Student: The target is an EscE/YscE/SsaE family type III secretion needle protein co-chaperone from Pseudomonas: MMTALEQRLRREGAGYHTQLCNRLEQAQNDCKRRLQQGANPTQYQQWQQEAQAIDAALSILNTLKGAL

The starting design is an 80-residue minibinder: SEILKLLAEIHIVLMKAIPGSSSELVKKMMKLGTKLYKVLKALIKNESEESEELKEIEKRIDKAFKKGKKSAEKILKENQ

Predicted structure:
């Protein structure tokens, strides 16, 4: 099954890749701001996990840059 | 919830890209894919509101990870 994301990456290449990275970086910055504002232990764990997921996704997109 | 869907789609694309990749690249892909998979499962589990969308997302990443892992194991074993 080919996702809309996979289809666009194959069709639009570097332009869509940059767009995704910018979107993920914006989400990462929003997440970091939430952590800086103070969080209870549960929120801190959830937001830290979200930040870790976004970081991994950025690494994945960079790894896929030539492979698609 | 929108970001969670995007992260899941990226994971699925990574797992689907494993066939045909070099063994060196597959090692890196599996490290990143496993890391993202574990965090996605935790984020979905921590969601206080279960929805049909979250159930579908979890099913899709479970299937993609299982298939990608099987492909990766074959590639790495054959290149020893």
């Amino acid at each position: 099954m080919m996702t809309a994301l996979e289809q666009r990456l194959r069709r639009e290449g570097a332009g869509y890749h940059t767009q995704l990275c910018n979107r993920l970086e914006q989400a990462q910055n929003d997440c970091k701001r939430r952590l800086q504002q103070g969080a209870n232990p549960t929120q801190y764990q959830q937001w830290q996990q979200e930040a870790q997921a976004i970081d991994a996704a950025l690494s994945i997109l960079n790894t896929l840059k030539g492979a698609l | 919830s929108e970001i969670l869907k995007l992260l899941a789609e990226i994971h699925i694309v990574l797992m689907k890209a494993i066939p045909g990749s070099s063994s060196e690249l597959v090692k890196k892909m599996m490290k990143l894919g496993t890391k993202l998979y574990k965090v996605l499962k935790a984020l979905i589990k921590n969601e206080s509101e279960e929805s049909e969308e979250l159930k579908e997302i979890e099913k899709r990443i479970d299937k993609a990870f299982k298939k990608g892992k099987k492909s990766a194991e074959k590639i790495l074993k054959e290149n020893q």

Where do they meet?

Tutor: All structures and outcomes here are predictions, with no binding measurements behind them. The site is mostly helical, with a nonpolar stretch formed by target A53, I54, A57, I60, L61 and L64. The binder's first helix covers it with L7, I10 and L14, while binder K16 forms a salt bridge with target E6. The second helix lays L32, L36, V39 and L43 alongside, running from target I60 toward the polar Q49 and E50.

Student: What do E2D and I10F do in the first round?

Tutor: They make a much poorer predicted binder. Position 2 loses only a glancing contact with target R23. Binder I10 rests against target A57, I60 and L61; phenylalanine keeps these and reaches L5, but binder K16 loses its salt bridge and L36 leaves target I60. The ring may be too bulky to let its neighbors settle.

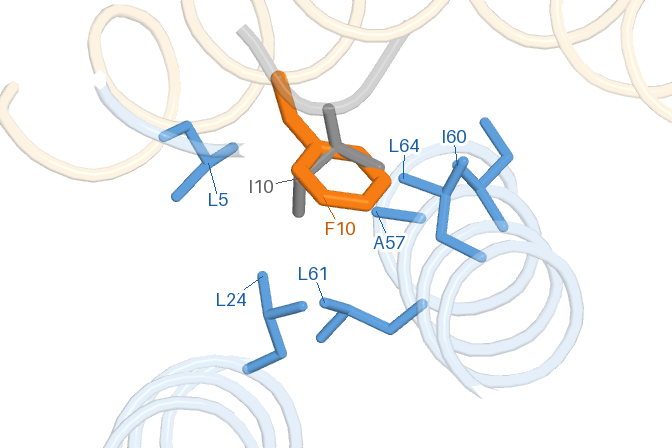
I10F near target L5, A57, I60 and L61, with the old side chain gray, the new one orange and target residues blue. Each close-up shows one of several predicted models, with close polar atoms joined by dashes; only those that persist from model to model count as bonds in the text.

Student: What about L6Y, K28S and M29A?

Tutor: They are predicted to diminish binding sharply. Binder L6 lies against target R23 and L24, whereas K28 and M29 only graze target T63. The variant cannot be placed reliably, so its contacts offer no explanation, though L6 has the most to lose.

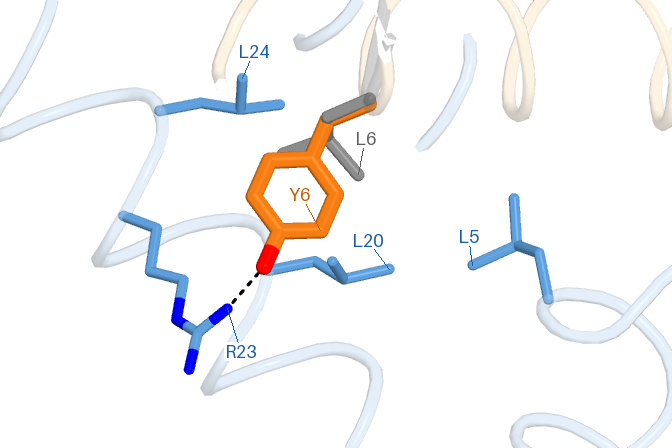
L6Y beside target L20, R23 and L24.

Student: And E9N with L14F, both on the first helix?

Tutor: The pair is predicted to be deleterious. Position 9 largely withdraws from target L5. F14 keeps leucine's partners, target I60 and L64, and adds T63, but binder K16 loses its hydrogen bond to the backbone of target M1. Touching more residues need not mean fitting better.

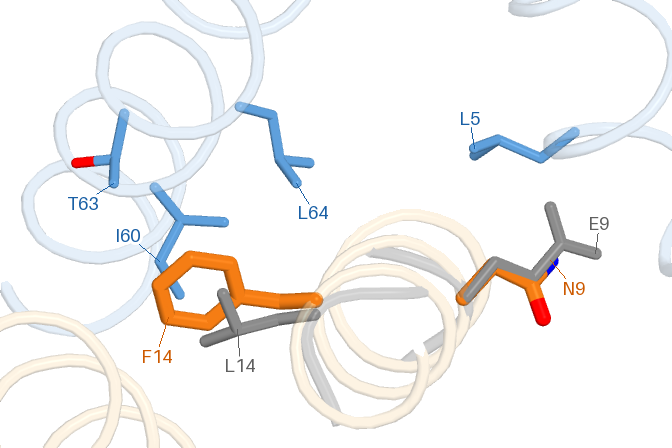
L14F and E9N with target L5, I60, T63 and L64.

Student: How do E2K, L7M and L36I fare?

Tutor: This is a far poorer predicted binder. K2 finds no lasting partner, M7 adds target A57, and I36 trades target A53 for A56 and A57. Meanwhile binder L6, E9 and I10 each lose a contact. The core may be shifting, but no single substitution can be blamed.

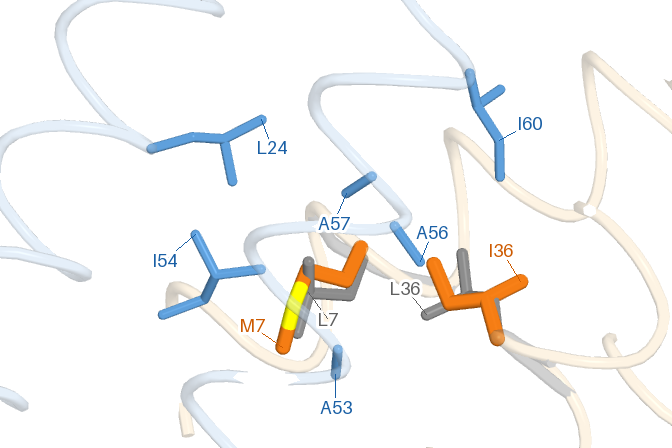
L7M and L36I among target A53, I54, A56, A57 and I60.

Student: What happens with K16E, L32H and L43Q?

Tutor: They are predicted to be strongly deleterious. K16E replaces the salt bridge to target E6 with two neighboring negative charges, which probably repel. H32 keeps leucine's contacts with target S59 and I60. Q43 gives up packing against target Q49 and E50 for a hydrogen bond to the backbone of Q46.

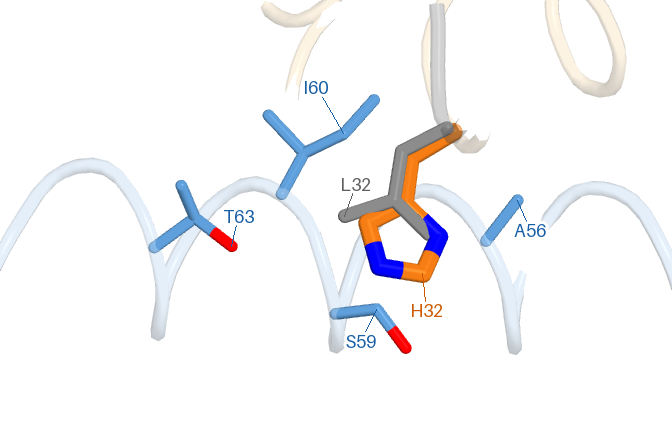
L32H near target S59, I60 and T63.

Student: And K28L with L43Y, on the second helix?

Tutor: The result is a much poorer predicted binder. Position 28 still only skims target T63, while Y43 loses leucine's hold on target Q49 and E50 and finds no replacement. The aromatic ring may not fit where leucine does. The starting design remains the current lead.

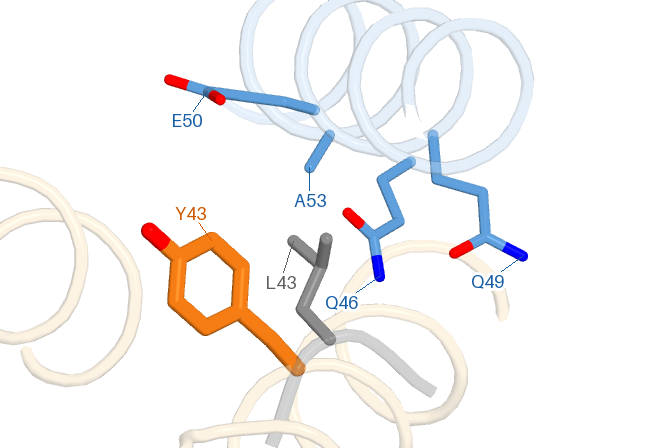
L43Y with target Q46, Q49 and E50.

Student: What comes of I3L and A17Q?

Tutor: They are predicted to boost binding, and both enter the current lead. At one end of the first helix, L3 keeps target A27 and adds E50 and I54, perhaps because leucine branches farther from the backbone. At the other, A17 hardly reaches target L64, whereas Q17 packs against it and hydrogen-bonds to target E6. Either substitution could supply the gain.

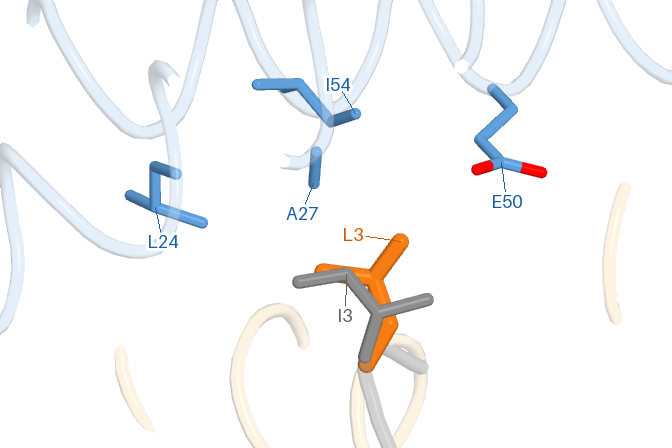
I3L among target A27, E50 and I54.

Student: From that lead, what about L7R, I12L and L36F?

Tutor: They are predicted to diminish binding greatly. No dependable bound arrangement emerges. Binder I12 is peripheral, but L7 and L36 both meet target A53, and L36 also covers A56, A57 and I60. A charge and a large ring plausibly suit this close, nonpolar packing badly.

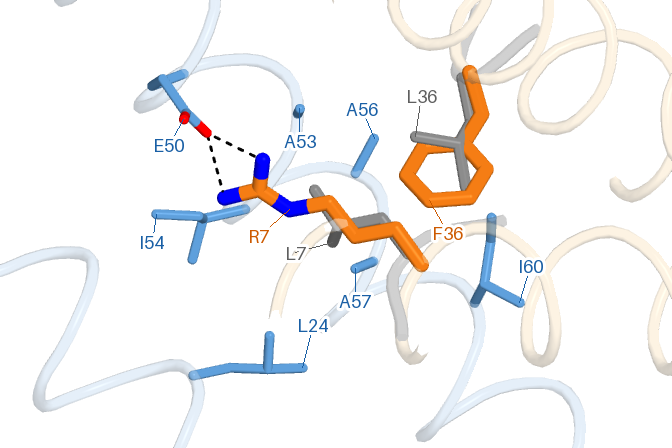
L36F and L7R around target A53, I54, A57 and I60.

Student: And I10E, L14K and V39I?

Tutor: That gives a far poorer predicted binder, again with no trustworthy placement. Binder I10 and L14 normally cover the area around target I60, where burying charges would probably be costly because they must shed water. V39I, facing target Q49 and A53, is chemically milder, but its effect cannot be separated.

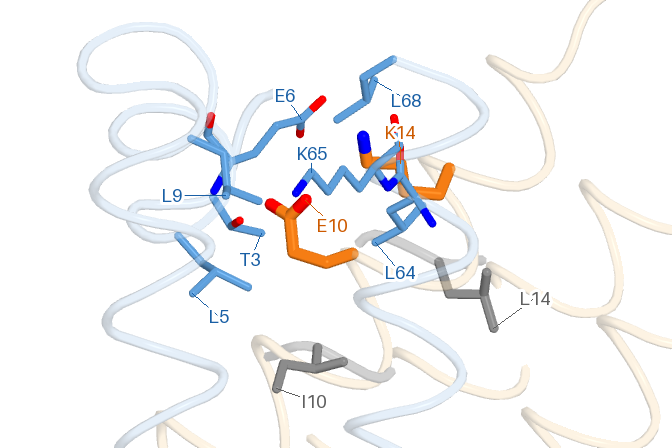
I10E and L14K, overlaid on the earlier design's pose, with target L5, E6, L9 and L64.

Student: How does the round with L7M, L32Q and V39D go?

Tutor: It yields a better predicted binder, which becomes the current lead. Flexible M7 extends from target A53 to I54 and A57. Q32 stays against target I60 and adds hydrogen bonds to T63 and the S59 backbone. D39 hydrogen-bonds to target Q49, which valine only packs against, and touches Q52 and A53. Polar groups seem to suit these borders of the nonpolar stretch. L7M also appears in an earlier losing set, so the accompanying substitutions matter.

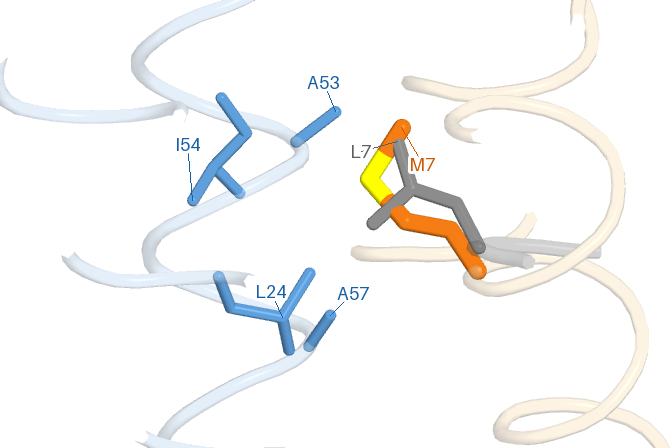
L7M against target A53, I54 and A57.

Student: What do Q32N and D39W do?

Tutor: They are predicted to be deleterious. N32 touches target A56 and I60 but loses both hydrogen bonds, probably because it is one carbon shorter. W39 lies against target Q49, E50 and A53 without aspartate's hydrogen bond, and binder L3 slips off target E50 and I54.

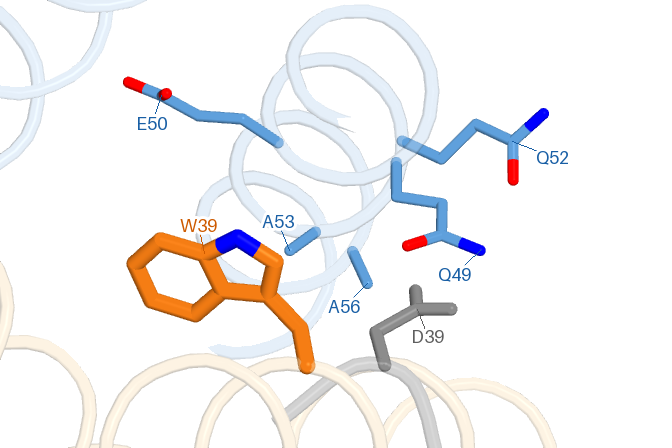
D39W near target Q49, E50, Q52 and A53.

Student: What about M7V, V13H and Q17Y?

Tutor: Together they are predicted to diminish binding markedly. The short V7 retains target A57 but loses A53 and I54, possibly leaving a gap. H13 adds target L5 and L9, and Y17 exchanges target L68, glutamine's partner in the current lead, for L64 and A67. Those additions apparently do not compensate.

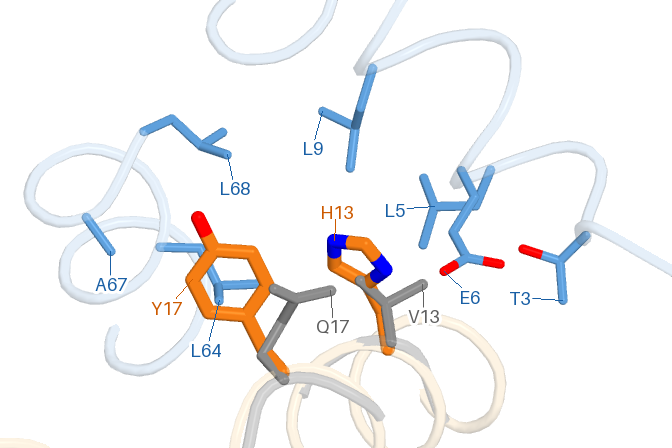
V13H and Q17Y with target L5, E6, L9, L64 and A67.

Student: And V13A, N46F and K67R?

Tutor: They are predicted to be neutral, so the lead stands. V13 packs against target E6 and L64, while A13 only brushes the surface. At the end of the second helix, F46 spreads from target Q46 to Q45 and Q49, perhaps offsetting that loss. Position 67, on the third helix, has no stable contact either way.

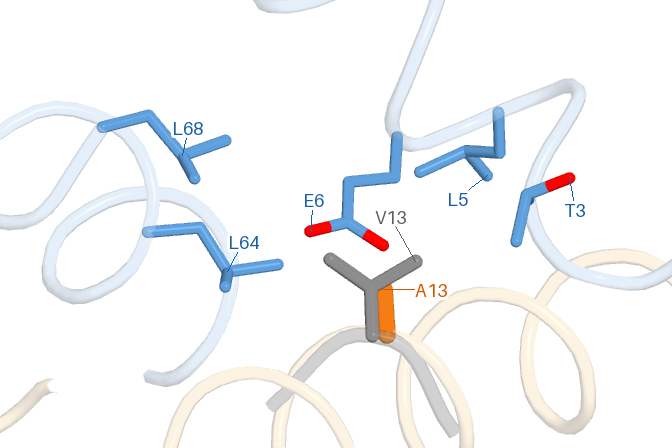
V13A facing target L5, E6 and L64.

Student: How do E9V, V13N and L25Y compare with the lead?

Tutor: They make a much poorer predicted binder. V9 adds target M2, and Y25 turns faint contacts with target T63 and A67 into packing and a backbone hydrogen bond. However, N13 loses target L64, and binder Q17 loses target L68. A polar amide may be unwelcome among these leucines, though the contacts leave the cause unclear.

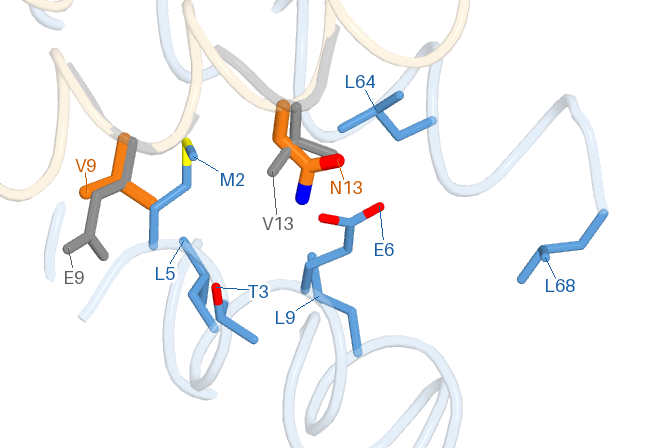
V13N and E9V near target M2, L5, E6 and L64.

Student: What if V13A and N46F come without K67R?

Tutor: The pair is also predicted to be neutral and is not kept. A13 touches target E6 but loses L64, while F46 adds target Q45. The matching outcome suggests that K67R contributes little.

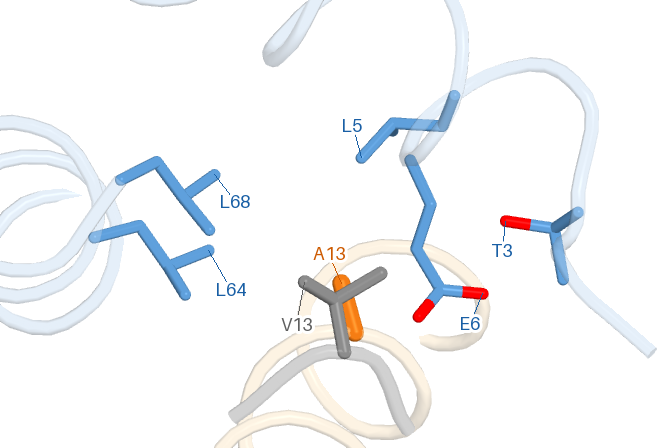
V13A beside target E6, L64 and L68.

Student: And L3I, I10T and L14H?

Tutor: These are predicted to be highly deleterious. I3 swaps target E50 for L24. T10 still meets target I60 and L61, while H14 keeps target I60 but loses L64. Both bring polar atoms onto a nonpolar surface, a likely cost even where contacts survive.

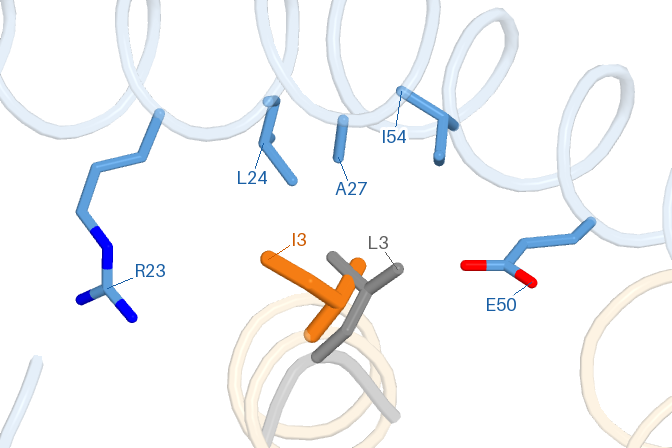
L3I among target L24, A27, E50 and I54.

Student: What do K16N, Q32E and D39L do?

Tutor: They are predicted to be beneficial, and all are kept. E32 has glutamine's reach, hydrogen-bonding to target S59 and T63 while packing against S59 and I60. L39 keeps target Q52 and A53 but loses the hydrogen bond to Q49, which binder N46 now supplies. N16 gives up the salt bridge to target E6, so that pairing appears dispensable here. Leucine may cover the target's alanine better, but the contacts do not clearly explain the gain.

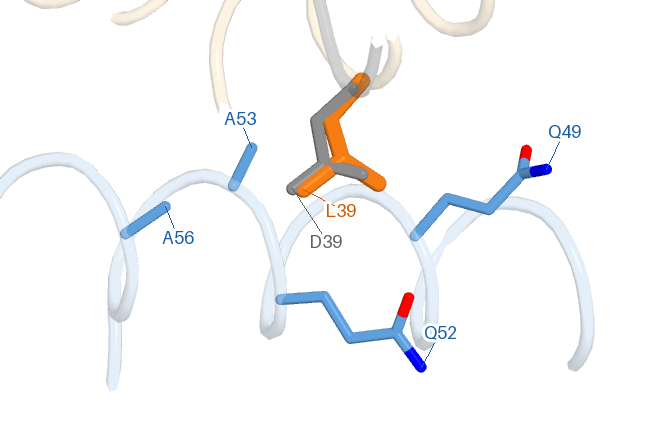
D39L with target Q49, Q52 and A53.

Student: Which design is best overall?

Tutor: The one carrying I3L, L7M, K16N, A17Q, L32E and V39L, a far better predicted binder than the start, with a confidently modelled interface: SELLKLMAEIHIVLMNQIPGSSSELVKKMMKEGTKLYKLLKALIKNESEESEELKEIEKRIDKAFKKGKKSAEKILKENQ

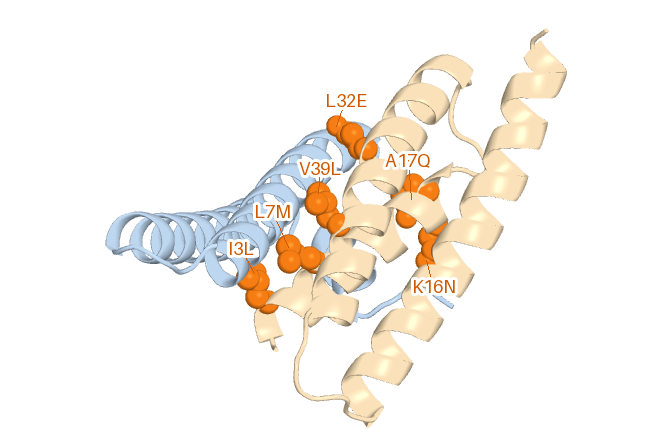
The final complex, with the target pale blue, the binder pale orange and side chains that differ from the start as orange spheres.

Student: So what does this target want from a binder?

Tutor: The predictions favor a nonpolar, nonaromatic core of binder M7, I10, L14 and L36 over the target helix from A53 to L64, flanked by binder L3, L6 and L43. At the borders they favor polar side chains with enough reach: glutamine or glutamate at 32 for target S59 and T63, and glutamine at 17, which in the final design hydrogen-bonds to target E6 and R10. Binder position 39 accepts aspartate or leucine, and 13 does best small and nonpolar.

Because substitutions come in groups, the warnings are inferences. The predictions disfavor charges, polar groups or large rings in the core, shorter side chains at 7 and 32, replacing leucine at 43, and a negative charge at 16 facing target E6.